# Side-chain substitutions in a minibinder against a carrier domain-containing protein

The target is a carrier domain-containing protein from Actinomycetes, or possibly one domain of it.

Target sequence: MITVVSDEVVRTTTLDIIVDELELDIEPADVDVDADLIDVYGADSLGLIQVLARVNKQLSIRVPREQVVDLRTVTLLVQRIIEIRDGKGADQ

Starting binder sequence: SVEPSEYHRELVVRFAEIELRRRAEQQGQGGGPSPEALERIIERLLRLLRERIERKALRRARAAQ

Co-folded model of the target and the binder:
């Protein structure tokens, strides 16, 4: 069934999780993927922790804790998830 | 289970360290933050995380009715 999660599934799953965890009252398609999640969308530590944990559970992708501070936008987060899926982000 | 995972705990420790460093910088004190202060932040974040997980699970259960 699932051997490799596609880039599209990574993006849509991550967006759905973000909208749900941060309780954004907008459609996932309306999220500005380049906006700062903390400054523009009000993410707090618990919200970010849950986003990463749900990504790990749903996609089997574990973002190393040392990398989480820099992943402040949907674009950066999705890009890092894809890199880890491909065996590249875990070394960096 | 609603118990935080090992990955949750790993992330909580990371965010607690960030918060503790922010507090030390705001206070301008040369004495580093105490291990007790870090532990208090971790315990608070873990408690709030569990409550958040439980709250979301309850919302899902109610929506399924």
């Amino acid at each position: 069934m699932i051997t490799v999660v596609s880039d599209e599934v990574v993006r849509t799953t991550t967006l759905d999780i973000i909208v749900d965890e941060l309780e954004l009252d907008i459609e996932p398609a309306d999220v500005d993927v380049d906006a700062d999640l903390i400054d523009v969308y009000g993410a707090d530590s618990l919200g970010l922790i849950q986003v990463l944990a749900r990504v790990n559970k749903q996609l089997s992708i574990r973002v190393p804790r040392e990398q989480v501070v820099d992943l402040r936008t949907v674009t950066l987060l999705v890009q890092r998830i894809i890199e880890i899926r491909d065996g590249k982000g875990a070394d960096q | 289970s609603v118990e935080p995972s090992e990955y949750h705990r790993e992330l909580v420790v990371r965010f607690a360290e960030i918060e503790l460093r922010r507090r030390a910088e705001q206070q301008g004190q040369g004495g580093g933050p105490s291990p007790e202060a870090l532990e208090r932040i971790i315990e608070r974040l873990l408690r709030l995380l569990r409550e958040r997980i439980e709250r979301k699970a309850l919302r899902r259960a109610r929506a399924a009715q």

All structures here are computed, and every verdict on binding comes from a prediction, not a measurement.

## Step 1: E10->D, L11->I, R52->M

With E10->D, L11->I and R52->M, the binder comes out far behind the starting design, our first baseline, in the prediction. D10 keeps the salt bridges to target R62 and R65. Isoleucine, which branches closer to the backbone than leucine, still meets target I49 and R65 but loses L52. Binder M52 rests against target L46 and Q50, but cannot reproduce arginine's salt bridge and hydrogen bond to target E21. Either loss could matter.

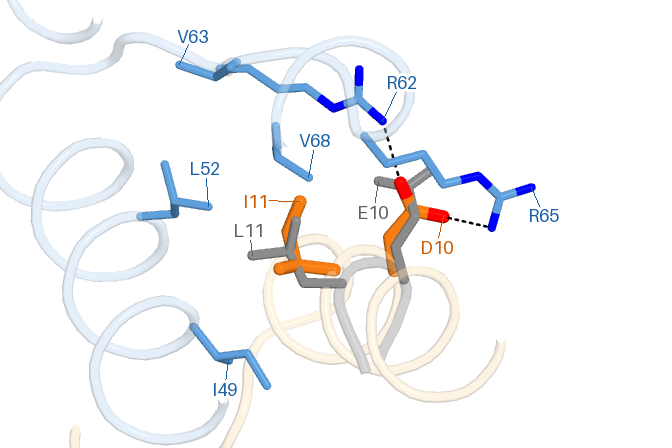
L11->I and E10->D near target I49, L52, R62 and R65, with old side chains gray, new ones orange and target residues blue. Each close-up shows one of several predicted models, with close polar atoms joined by dashes; the text follows the consensus of the predictions, so the two can differ.

## Step 2: E10->D, I18->V, R59->H

The combination of E10->D, I18->V and R59->H is predicted to be about level with the baseline, which stays. Aspartate again preserves the salt bridges, the smaller V18 only grazes target V69, and H59 loses the ion pair with target E23. This tolerance suggests that E10->D is not the main problem in step 1.

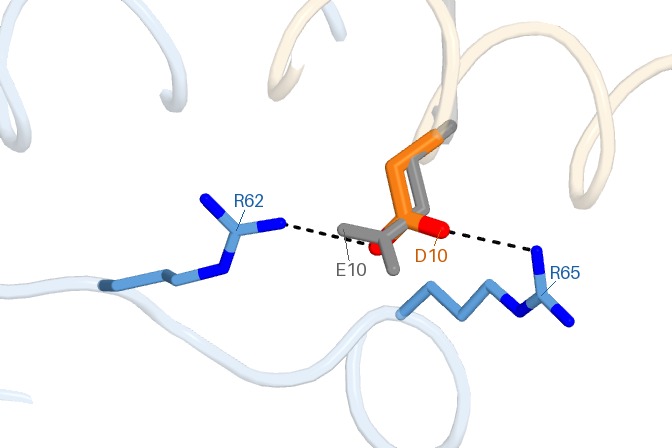
E10->D beside target R62 and R65.

## Step 3: K56->H

K56->H comes out ahead in the prediction and becomes the baseline. The lysine, on binder helix 2, forms a salt bridge with target E23 and a hydrogen bond to the backbone of target D20. Histidine gives up both and simply lies against target E21 and E23. The contacts don't explain the gain, though a long, flexible lysine may be costly to hold in place.

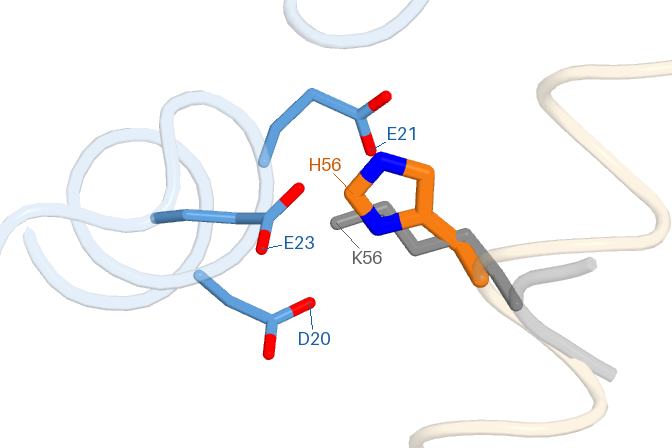
K56->H beside target D20, E21 and E23.

## Step 4: F15->W

The prediction is essentially unchanged by F15->W, so it is not kept. On binder helix 1, phenylalanine covers target S45, L48, I49 and V68. Tryptophan covers the same largely hydrophobic patch and extends to target V69. There seems to be room for a larger ring, but no reward for it.

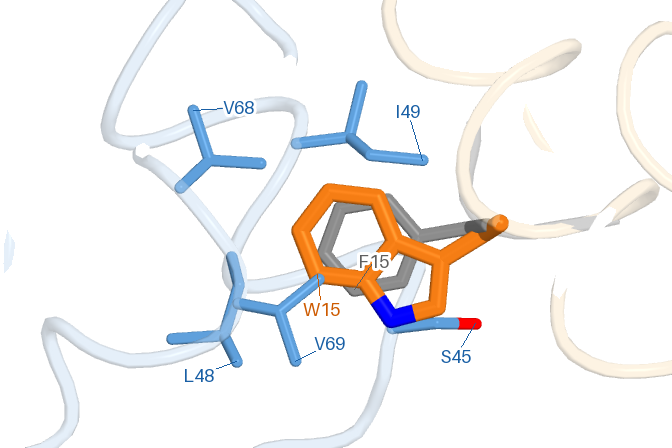
F15->W against target S45, L48, I49, V68 and V69.

## Step 5: Y7->R, L11->F, R55->Q

Together, Y7->R, L11->F and R55->Q fall far behind the baseline in the prediction. The variant cannot be placed reliably on the target, so only the old contacts offer clues. Binder Y7 lies against target L52, A53, N56 and R62 and hydrogen-bonds to the backbone of target V63. Binder L11 sits a helical turn away, while R55 hardly reaches the target. Putting charge and extra bulk into neighbouring hydrophobic contacts plausibly disrupts helix 1's fit, but no substitution is isolated.

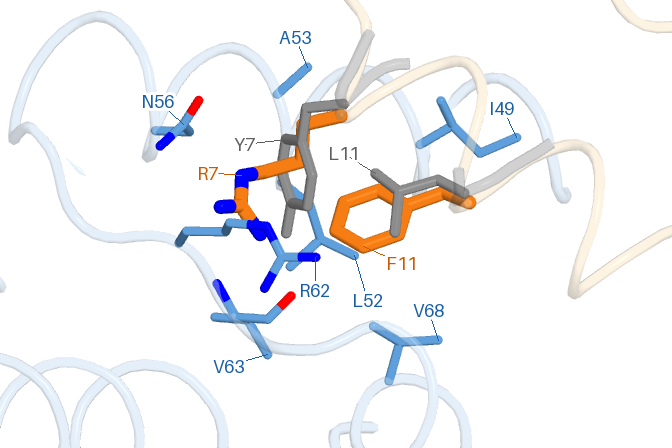
L11->F and Y7->R, laid onto the earlier design's pose, near target I49, L52, A53, N56 and V63.

## Step 6: L45->K

L45->K moves the design ahead in the prediction and is carried forward. The leucine, on binder helix 2, only brushes target L46, whereas lysine reaches target S45 with a hydrogen bond. Exchanging an underused hydrophobic side chain for a polar one with a partner probably accounts for the gain, which comes even though binder E10 loses its salt bridge to target R65.

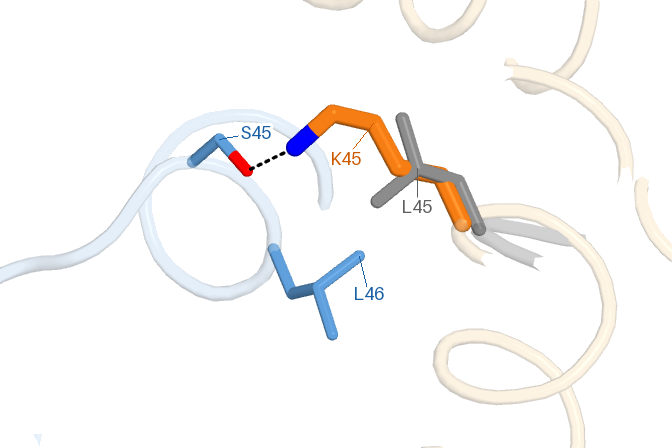
L45->K beside target S45 and L46.

## Step 7: F15->Y, I41->V, H56->S

The prediction puts F15->Y, I41->V and H56->S ahead, and all three enter the baseline. Y15 covers the same patch as phenylalanine, position 41 stays off the interface, and the small S56 hydrogen-bonds to target E21.

Nearby contacts shift too. Binder R59 and R60 settle against target D20 and R54, respectively, while binder R52 loses its salt bridge to target E21. A smaller residue at 56 may let the surrounding arginines rearrange, but the credit belongs to the set.

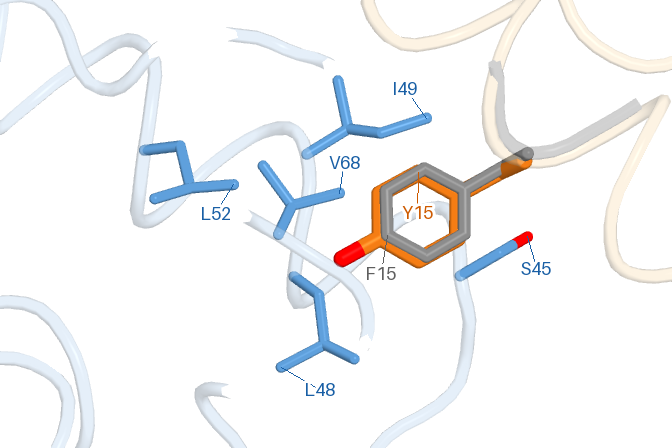
F15->Y against target S45, L48, I49, L52 and V68.

## Step 8: L48->N

Binder L48->N ends up about even in the prediction and is not adopted. Leucine leans on target L46, which the polar asparagine scarcely reaches. This particular hydrophobic contact looks dispensable, perhaps because binder L49 and R52 also cover that residue.

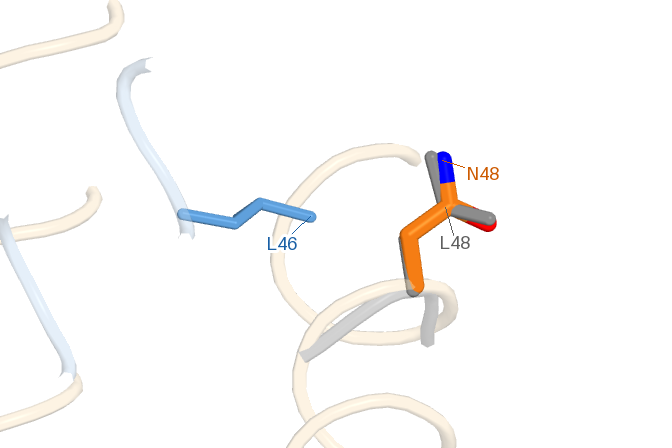
L48->N beside target L46.

## Step 9: E25->R, E39->Q, I53->V

A variant carrying E25->R, E39->Q and I53->V comes out behind in the prediction and is dropped. Positions 25 and 39 have no lasting target contact before or after, and V53 actually meets target Q50 more fully than isoleucine does. These contacts don't account for the setback. Altered overall charge or valine's low helix propensity might contribute.

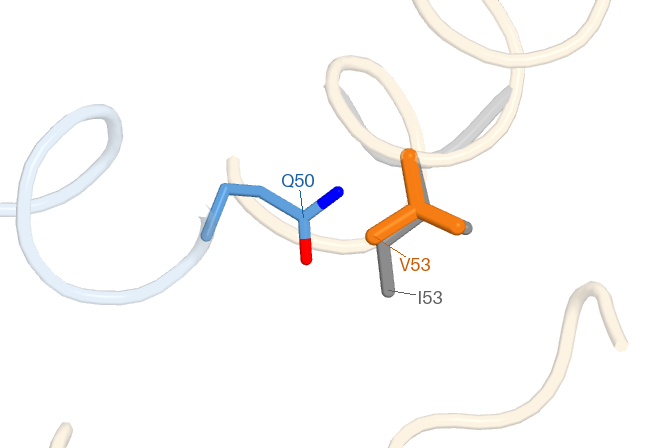
I53->V beside target Q50.

## Step 10: I18->V

On its own, I18->V leaves the prediction about where it is, and the baseline keeps isoleucine. Valine is a carbon smaller but here still touches target V69. Together with step 2, this suggests that either branched side chain will serve.

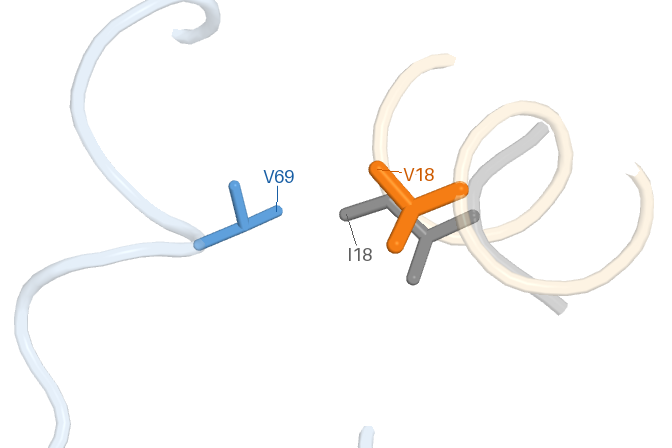
I18->V beside target V69.

## Step 11: E25->R

E25->R roughly ties with the baseline in the prediction and is not retained. Neither side chain at this helix 1 position engages the target steadily, which fits the indifference to a charge reversal. E25->R alone is therefore unlikely to explain step 9.

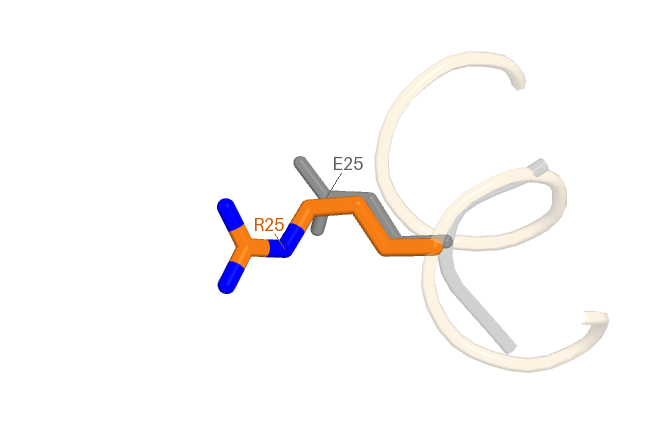
E25->R, with no target residue near enough to be drawn.

## Step 12: L11->F, I18->V, R52->K

Combining L11->F, I18->V and R52->K leaves the design far behind in the prediction. F11 keeps leucine's partners and adds target V68, K52 forms a salt bridge with target E21 where arginine pairs with target D44, and V18 only skims target V69.

Meanwhile, binder Y7 loses its packing against target L52 and V63. The bulky ring at 11 may be displacing its neighbour, so an added contact need not mean a better fit. I18->V is tolerated alone, but R52->K could share the blame.

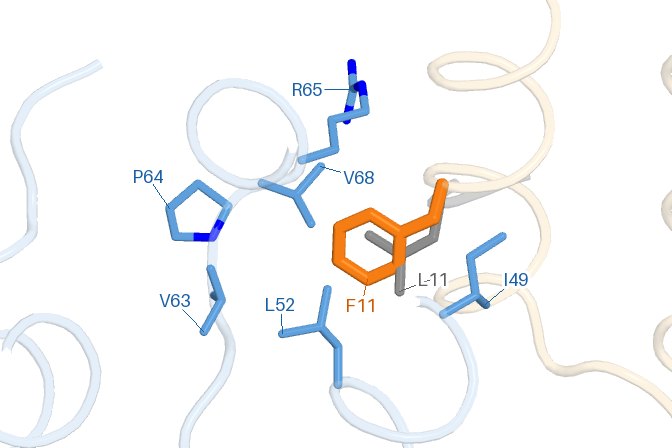
L11->F among target I49, L52, V63, R65 and V68.

## Step 13: S56->G

With S56->G, the prediction is about level, and serine stays. Glycine loses the hydrogen bond to target E21, while binder R52 regains a salt bridge to that residue. Either the serine's bond contributes little or the arginine compensates.

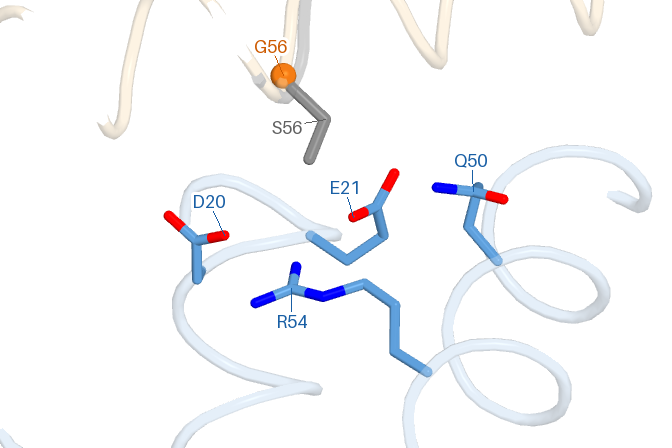
S56->G near target D20, E21, Q50 and R54.

## Step 14: L11->I, Y15->F, R59->H

The prediction places L11->I, Y15->F and R59->H far behind the baseline. As in step 1, I11 fails to reach target L52. F15 retains tyrosine's contacts, while H59 gives up arginine's salt bridges to target D20 and E23. The recurring loss points toward position 11, although R59 is more engaged here than in step 2, so replacing it may now cost more.

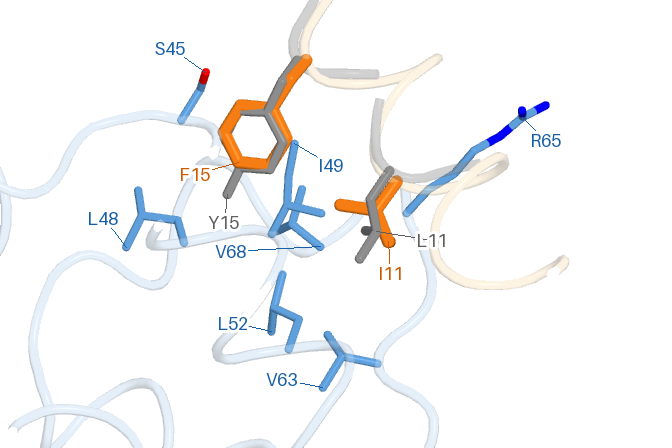
Y15->F and L11->I near target S45, L48, I49, L52, R65 and V68.

## Step 15: Y15->H

Y15->H comes out behind in the prediction, so the baseline stands. The smaller, more polar ring still touches target S45 and I49 but loses target L48 and V68. Poorer coverage of this hydrophobic patch is the likely cause.

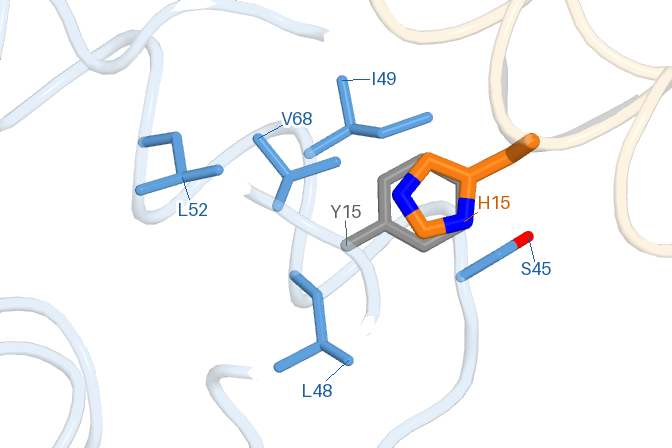
Y15->H near target S45, L48, I49, L52 and V68.

## Step 16: Y15->F

For Y15->F alone, the predicted result is about even, and tyrosine remains. Both rings contact target S45, L48, I49 and V68, so the hydroxyl appears to add little. By inference, the gain in step 7 and the large loss in step 14 owe more to their other substitutions.

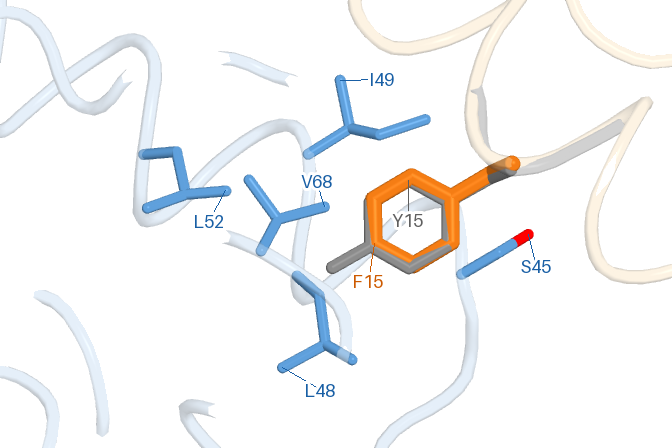
Y15->F against target S45, L48, I49, L52 and V68.

## The resulting design: F15->Y, I41->V, L45->K, K56->S

The best design overall is the baseline set in step 7. It comes out far ahead of the start in the prediction, with a confidently modelled interface.

Final sequence: SVEPSEYHRELVVRYAEIELRRRAEQQGQGGGPSPEALERVIERKLRLLRERIERSALRRARAAQ

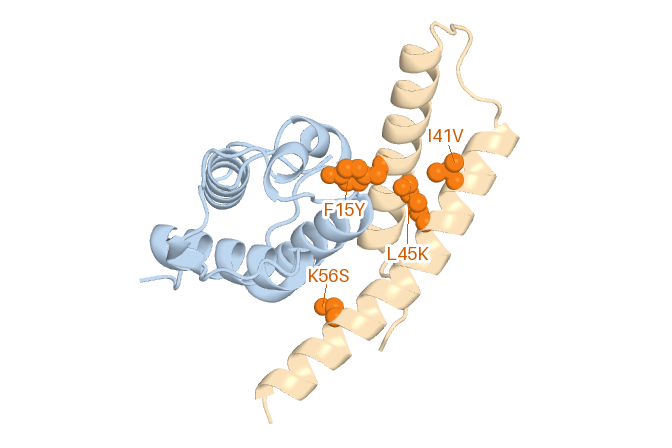
The whole final complex, with the target pale blue, the binder pale orange and side chains that differ from the start as orange spheres.

## What this target wants from a binder

On helix 1, the predictions favor Y7, L11 and an aromatic residue at 15 over the hydrophobic surface around target L48, I49, L52 and V68. Leucine is the safest choice at 11: every variant with isoleucine or phenylalanine there falls far behind, though always alongside other substitutions. Position 15 accepts phenylalanine, tyrosine or tryptophan. Around this core, either acidic residue at 10 can pair with target R62, and isoleucine or valine serves at 18.

On helix 2, the predictions favor a lysine at 45 that reaches target S45, and something shorter than lysine at 56. In the best model, binder L49 covers target L46 and I49, while binder R52, R59 and R60 form salt bridges among target D20, E21, E23 and D44, although their individual contributions are untested.

The predictions argue against histidine at 15 and, less directly, against disturbing the fit of binder Y7 and L11 around target L52.